Substitutions in an antibody Fv against a bacterial CENP-V/GFA domain-containing protein

The target is a bacterial CENP-V/GFA domain-containing protein: MSKLTGSCLCGARRYEINGEVQGVYICHCSLCRKASGSVGNSILIVPKEHFRWIQGADHGITYELRPTYTITRCKTCGTPLPAEEDAKAVYVTAGTLDVPLGFGICTHLFCASRADWDRDNIDTQFRSEL

The starting Fv, with heavy (HC) and light (LC) chains each numbered sequentially: VH: QVQLQESGPGLVKPSETLSLTCTVSGFDVSKYNWHWVRQAPGKGLEWLGVISKRRNTYYNTPFTSRLTISVDTSKNQFSLKLSSVTAADTAVYYCARWGHLEEPHWGQGTLVTVSS VL: EIVLTQSPDFQSVTPKEKVTITCRASQSIDYDLHWYQQKPDQSPKLLIKHASTLESGIPSRFSGSGSGTDFTLTINSLEAEDAATYYCQQDYTAIETFGQGTKLEIK

Here is the predicted structure of the unmutated complex.
Amino acid sequence: MSKLTGSCLCGARRYEINGEVQGVYICHCSLCRKASGSVGNSILIVPKEHFRWIQGADHGITYELRPTYTITRCKTCGTPLPAEEDAKAVYVTAGTLDVPLGFGICTHLFCASRADWDRDNIDTQFRSEL
Amino acid sequence: QVQLQESGPGLVKPSETLSLTCTVSGFDVSKYNWHWVRQAPGKGLEWLGVISKRRNTYYNTPFTSRLTISVDTSKNQFSLKLSSVTAADTAVYYCARWGHLEEPHWGQGTLVTVSS
Amino acid sequence: EIVLTQSPDFQSVTPKEKVTITCRASQSIDYDLHWYQQKPDQSPKLLIKHASTLESGIPSRFSGSGSGTDFTLTINSLEAEDAATYYCQQDYTAIETFGQGTKLEIK
């Protein structure tokens, strides 16, 4: 089994994933767009038995919008962090991985809620630098 | 199997406090979100409130001054207190567990009658 | 407060027919709309979660659709056991609400 590792920007919080991962889910609902400040929230869904904190498990701050929706960030650098969203799984913010995942996006959720700008125009530019 | 069972007095006098307990078996009460819902005879479902696994409480607007939901981890129970009751509070009261990606579980409900 | 308005309040239907129940939210709730069935003297039973996801163990004749403010529960080929009251429920905000209910009876 390949080991995946991830961390926040400041390095205070670090984790490991030991086990198989199916790919990245992107949630496009309006709450996830606001919580991420982006097109959506990019996550890995990891069974709790495959996830462990190496450092800084208690170094987060959590905002509870409602019982079923929370936002957890590093209390030092604000990086969105893996959070326990239910009793069986950890939802890992895919952008915090320190190593290549090996596969891409497997699922887009709630596509009707995508932002209208979350698309390419015919003249969208693709650049390797600024 | 997860089971939820409501208990408490079936009759409460006006102006007193309605107090119900939900006994949870099969799950640790501290790890989930717990709801109270009621249904007046012949009427629809009315959501009363929830206590989150982080112990935050959220109450339906008409009940914010009268409703208290709490958890007792030592007994694996959560409870409802509704103060200053009137006949309008006569209903079947359900306790329930539900959350994101979780199978919901409901108690069988208990009728509470508010009468002199 | 988010108000959910169901339509119709009551419908008498023939077995094998397709039945459509609607739920309209007073503001957008994205996909945070769920459908419950309640039979007399029973606790509510979840049918559909997140507008369109069928709960485990629920017959495939039940389906849900919609997003934003307008949602639909569909029963394809109604069966006698489907006589019940149906509720939509939202958890988009921390203060949750139920629709007023739709009672289905079999002719």

All structures are modeled, and every statement about binding is a prediction from those models, not a measurement.

The first candidate substitutes Y to H at position 92 of the LC, where tyrosine hydrogen bonds to target S30 and rests against L31. The change is predicted to be neutral and is not kept. Histidine loses the S30 bond but retains the L31 contact and a backbone hydrogen bond to target R66, suggesting that the S30 bond is dispensable.

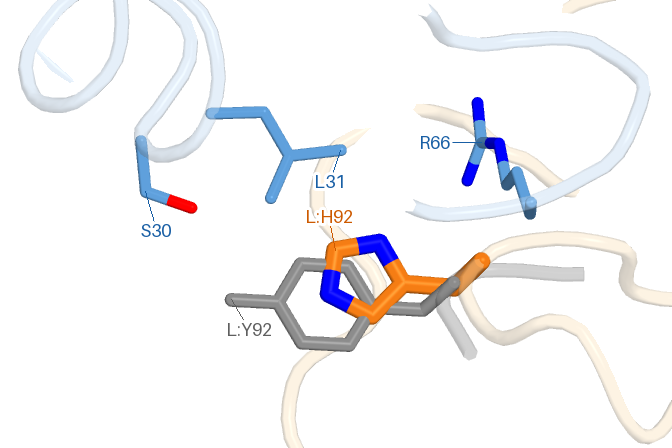
LC Y to H at position 92, with the old side chain gray, the new one orange, and target S30, L31 and R66 blue. Here and below, any dashes link polar atoms that lie close in one sampled model; the text goes by what most predictions agree on, which may be fewer bonds.

In CDR-H3, H to G at position 100 of the HC removes a ring that lies against target T68. Predicted affinity increases, and this candidate becomes the running best. Glycine only grazes T68, so new contacts do not explain the gain; relief of crowding or a freer loop backbone may.

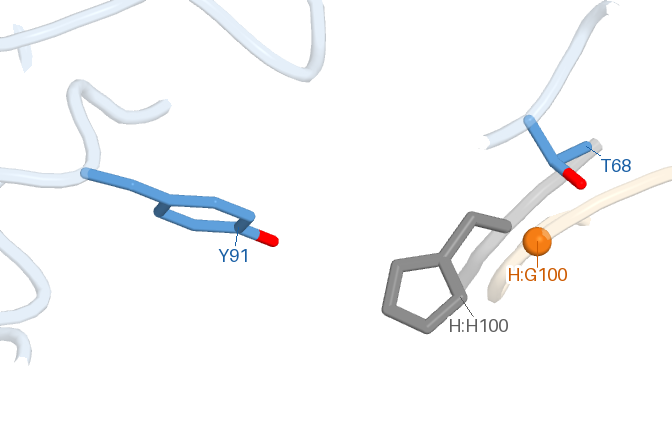
HC H to G at position 100, with target T68 and Y91.

HC Y58 hydrogen bonds to target E64 and packs against E64 and P67. Substituting Y to T at position 58 is predicted to weaken binding, so tyrosine stays. Threonine makes no lasting target contact, and LC A94 loses its packing against target R66. The shorter side chain probably cannot span the gap.

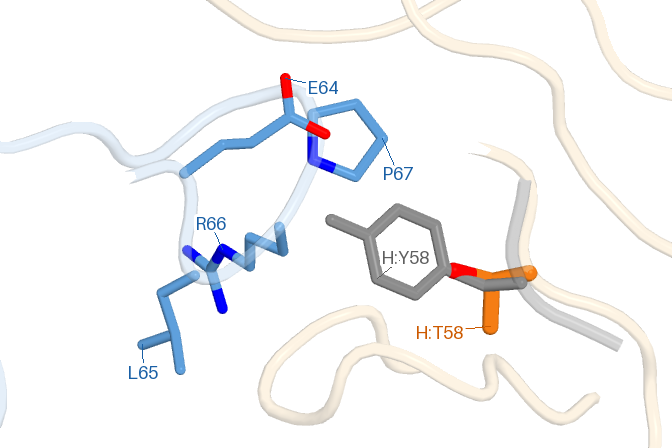
HC Y to T at position 58, with target E64, L65, R66 and P67.

The next candidate carries N to H at position 33 of the HC, where asparagine sits against target P67. Predicted affinity is about the same, and the running best stands. Histidine keeps that contact and adds a hydrogen bond to the P67 backbone, while HC L101 settles against target Y91. These additions bring no evident net benefit.

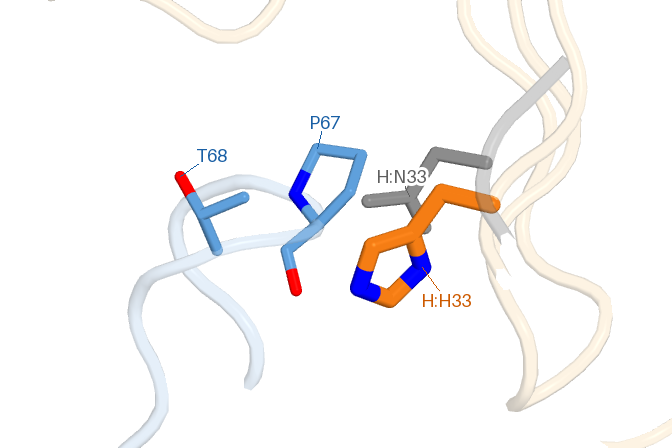
HC N to H at position 33, with target P67 and T68.

HC R54 forms a salt bridge with target E64 and leans on T70. The predicted effect of R to I at position 54 is negative, and arginine is retained. Isoleucine touches E64 but cannot pair with its charge, a likely cause of the decline. Contacts also shift elsewhere, with gains at target P67, T68 and Y91 and losses at S30.

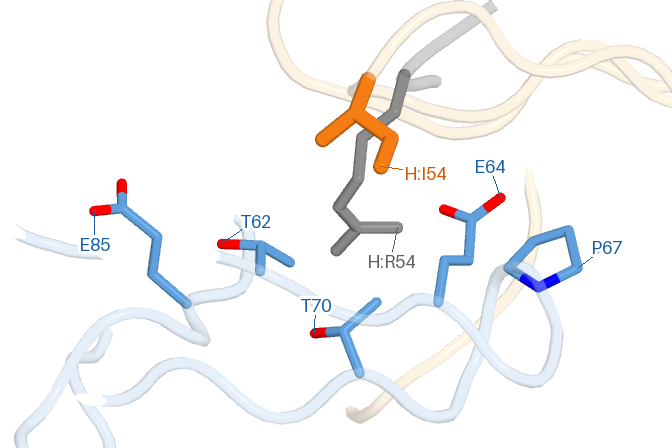
HC R to I at position 54, with target E64, P67, T70 and E85.

One candidate combines N to W at position 56 with Y to K at position 58, both in the HC. Each original residue hydrogen bonds to target E64 and packs against it, and the tyrosine also meets P67. The pair is predicted to be strongly deleterious and is dropped. No reliable bound arrangement emerges, so new contacts cannot be described. Disruption around E64 is plausible, but the share of each substitution is unknown.

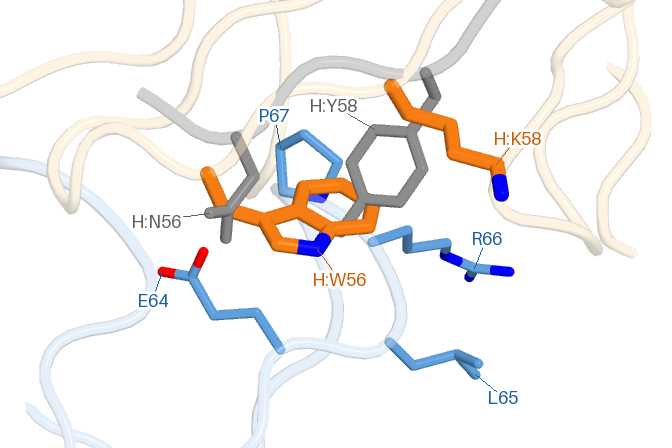
HC N to W at position 56 and Y to K at position 58, with target E64, L65, R66 and P67.

In CDR-L1, Y to E at position 31 of the LC replaces a residue that lies against target F110 and A112 and hydrogen bonds to the A112 backbone. The substitution is computed to be favorable and joins the running best. Glutamate preserves the packing and hydrogen bonds to the backbone and side chain of target S113. Either these bonds or removal of the bulky ring could account for the gain.

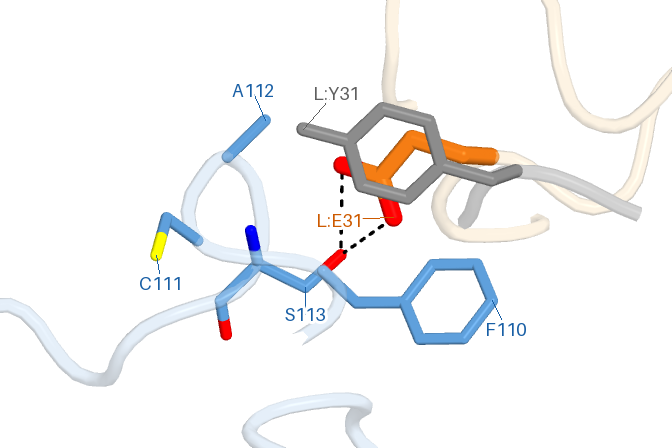
LC Y to E at position 31, with target F110, C111, A112 and S113.

LC H50 also contacts target F110. With H to V at position 50, predicted affinity hardly moves, and histidine stays. Valine meets F110 as well, and LC D30 gains a contact with target C29. Either side chain apparently suffices beside this aromatic ring.

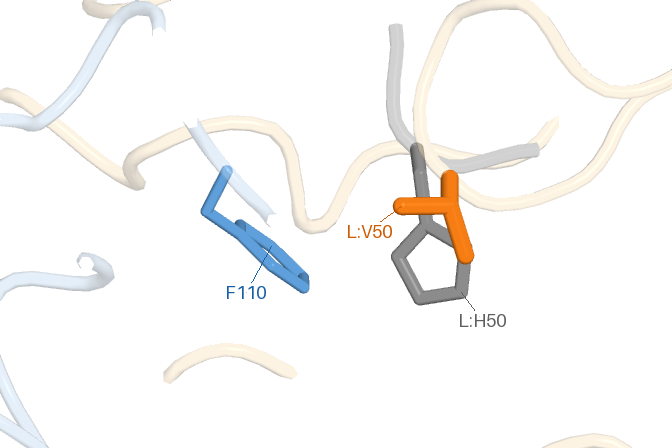
LC H to V at position 50, with target F110.

The next candidate pairs L to R at position 101 of the HC with D to Y at position 32 of the LC. The leucine only brushes target D86 and Y91, while the aspartate forms a salt bridge with target R66. Together the substitutions are predicted to strengthen binding, and both are carried forward. HC R101 forms a salt bridge with D86 and both hydrogen bonds to and packs against Y91. LC Y32 nestles among target C29, L31, R66 and F110, and LC D91 takes over the salt bridge to R66. Better charge pairing and fuller packing may both help, but their contributions cannot be separated.

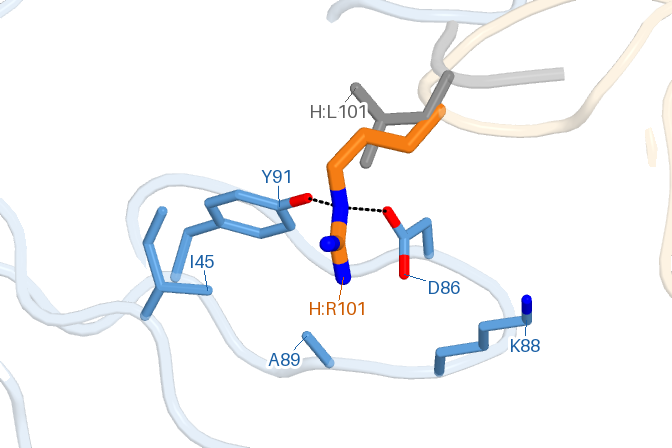
HC L to R at position 101, with target I45, D86, K88, A89 and Y91.

In the HC, R to V at position 54 is then combined with G to Y at position 100. Here the arginine forms salt bridges with target E64 and E84, hydrogen bonds to the P67 backbone and touches T70; the glycine scarcely reaches T68. Predicted affinity decreases, and neither substitution is kept. Valine makes only marginal contact with E64, while tyrosine lies against target T68 and Y91. Lost charge pairing and renewed bulk at position 100 both fit the earlier single substitutions.

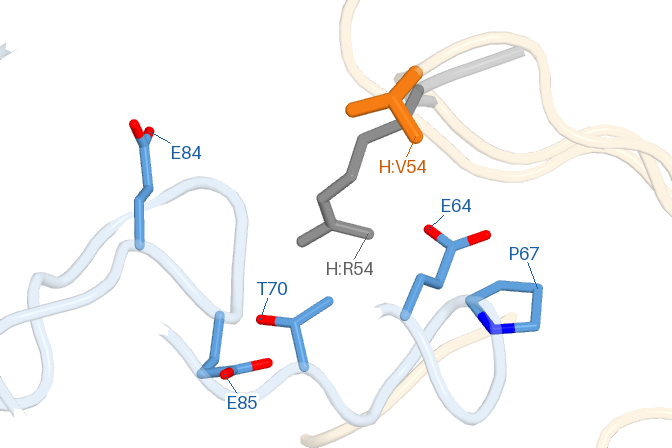
HC R to V at position 54, with target E64, P67, T70, E84 and E85.

LC E31 now touches target F110 and hydrogen bonds to S113 and the A112 backbone. Substituting E to A at position 31 is predicted to be neutral, leaving glutamate in the running best. Alanine keeps the F110 contact without the hydrogen bonds, so the earlier gain here probably owes more to removing tyrosine than to adding polar contacts.

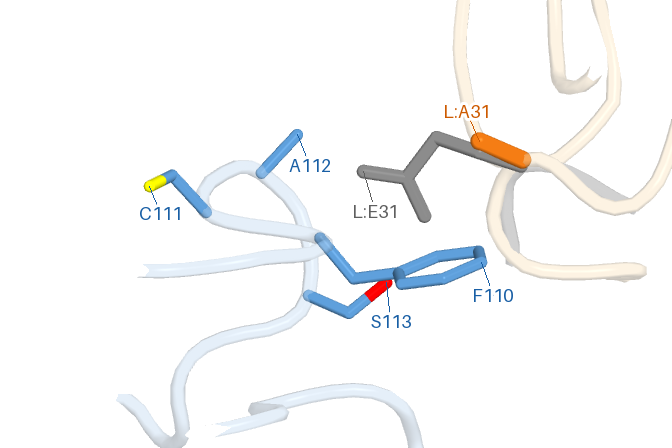
LC E to A at position 31, with target F110, C111, A112 and S113.

Another candidate makes the substitution Y to F at position 92 of the LC, where tyrosine still hydrogen bonds to target S30 and contacts L31. The predicted effect is negligible, and tyrosine remains. Like histidine, phenylalanine keeps the L31 contact without the S30 bond, again implying that the hydroxyl adds little.

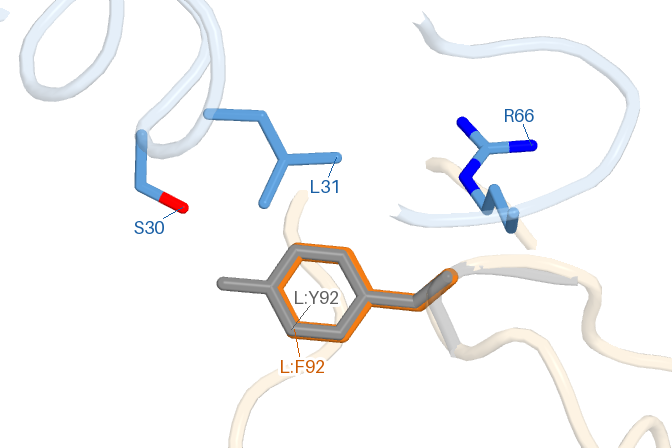
LC Y to F at position 92, with target S30, L31 and R66.

In CDR-H1, Y to F at position 32 of the HC alters a residue resting on target A87. Predicted affinity is essentially unchanged, and the substitution is not adopted. Phenylalanine makes the same contact, which apparently needs no hydroxyl.

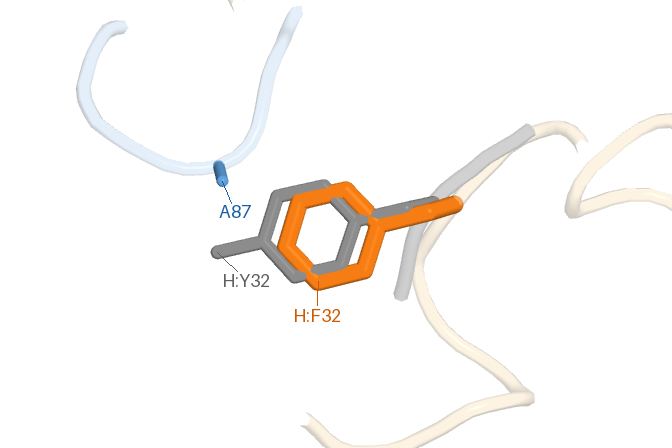
HC Y to F at position 32, with target A87.

Substituting E to Y at position 31 of the LC puts the starting residue in place of the glutamate that contacts target F110, A112 and S113. This is computed to be highly unfavorable, and the running best stands. Tyrosine touches F110 but makes no hydrogen bond to the target. LC Y32 also loses target F110, LC D30 stops packing against S113, and HC R101 loses its salt bridge to D86. Because alanine is tolerated, bulk is the likelier cause, perhaps aggravated by the tyrosine now at LC position 32.

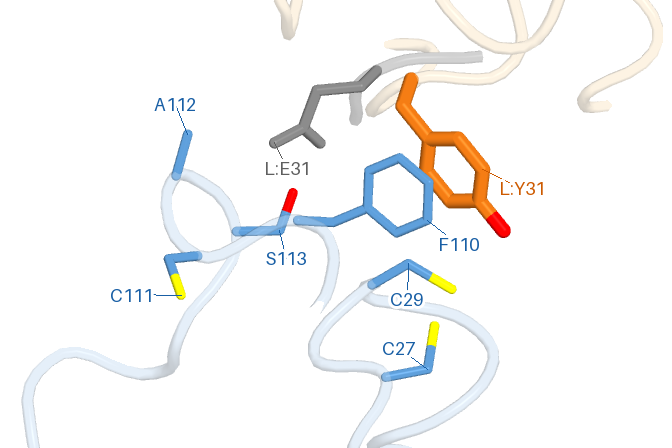
LC E to Y at position 31, with target C29, F110, A112 and S113.

LC D30 sits against target C29, S30 and S113 and hydrogen bonds to both serines. With D to I at position 30, predicted affinity decreases sharply, so aspartate is kept. Isoleucine only skims the target, LC E31 loses its hydrogen bonds, and LC Y32 loses target C29. A small polar side chain here probably anchors the loop.

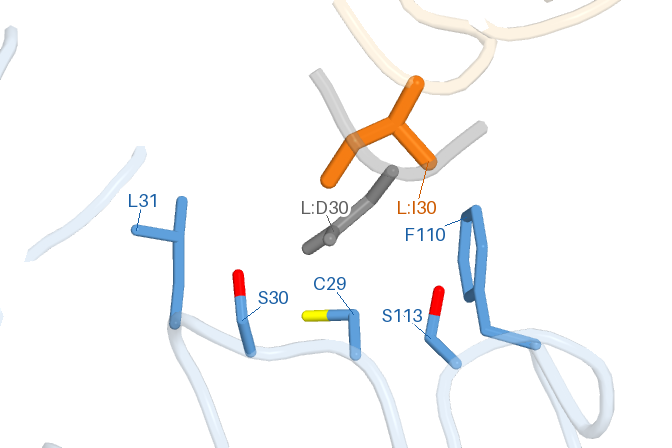
LC D to I at position 30, with target C29, S30, F110 and S113.

The substitution Y to N at position 32 of the HC removes the ring that meets target A87. It is predicted to be neutral and is not carried forward. Asparagine has no persistent target contact, suggesting that the A87 contact contributes little.

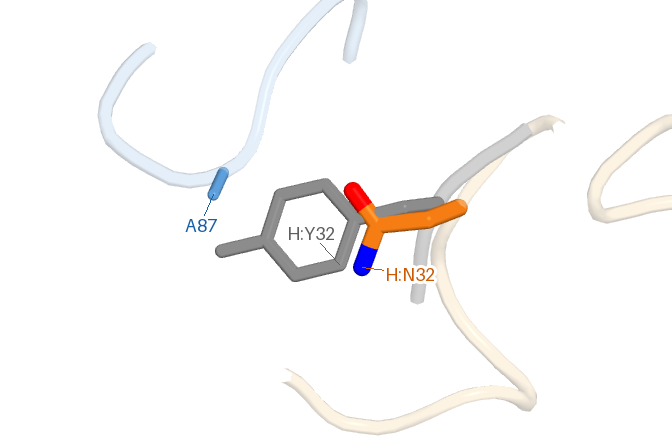
HC Y to N at position 32, with target A87.

The overall best carries HC G100 and R101 with LC E31 and Y32. Its interface is modeled with confidence, and its predicted affinity is far above that of the start.

Its sequence is: VH: QVQLQESGPGLVKPSETLSLTCTVSGFDVSKYNWHWVRQAPGKGLEWLGVISKRRNTYYNTPFTSRLTISVDTSKNQFSLKLSSVTAADTAVYYCARWGGREEPHWGQGTLVTVSS VL: EIVLTQSPDFQSVTPKEKVTITCRASQSIDEYLHWYQQKPDQSPKLLIKHASTLESGIPSRFSGSGSGTDFTLTINSLEAEDAATYYCQQDYTAIETFGQGTKLEIK

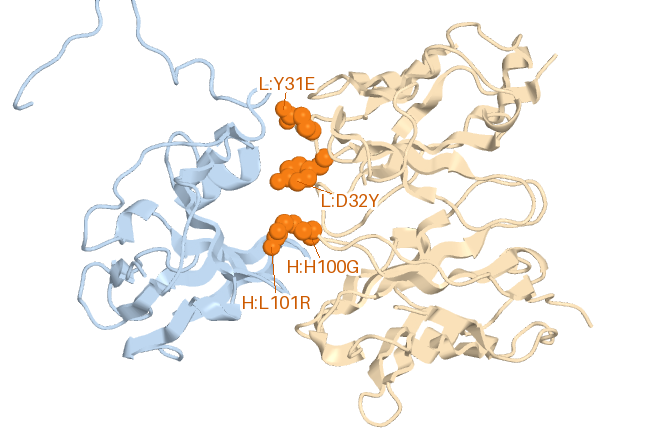
The whole final complex, with the target pale blue, the binder pale orange and side chains that differ from the start as orange spheres.

The predictions favor a binder that holds two polar sites on this target. Around target E64 and P67, they favor a positive charge at HC 54 and a long, hydrogen-bonding aromatic residue at HC 58, with small polar HC S52 and N56 alongside. At target S30 and S113, they favor a compact hydrogen-bond acceptor such as aspartate at LC 30. They also prefer glycine at HC 100, glutamate or alanine at LC 31 and, as a pair, HC R101 facing target D86 and LC Y32 against target L31, R66 and F110.

HC 32 and 33 and LC 50 and 92 tolerate the substitutions tried. The changes to avoid, according to the models, are aliphatic replacements for HC R54 or LC D30, a short side chain at HC 58, tryptophan at HC 56 together with lysine at HC 58, and bulky rings at LC 31 or, probably, HC 100.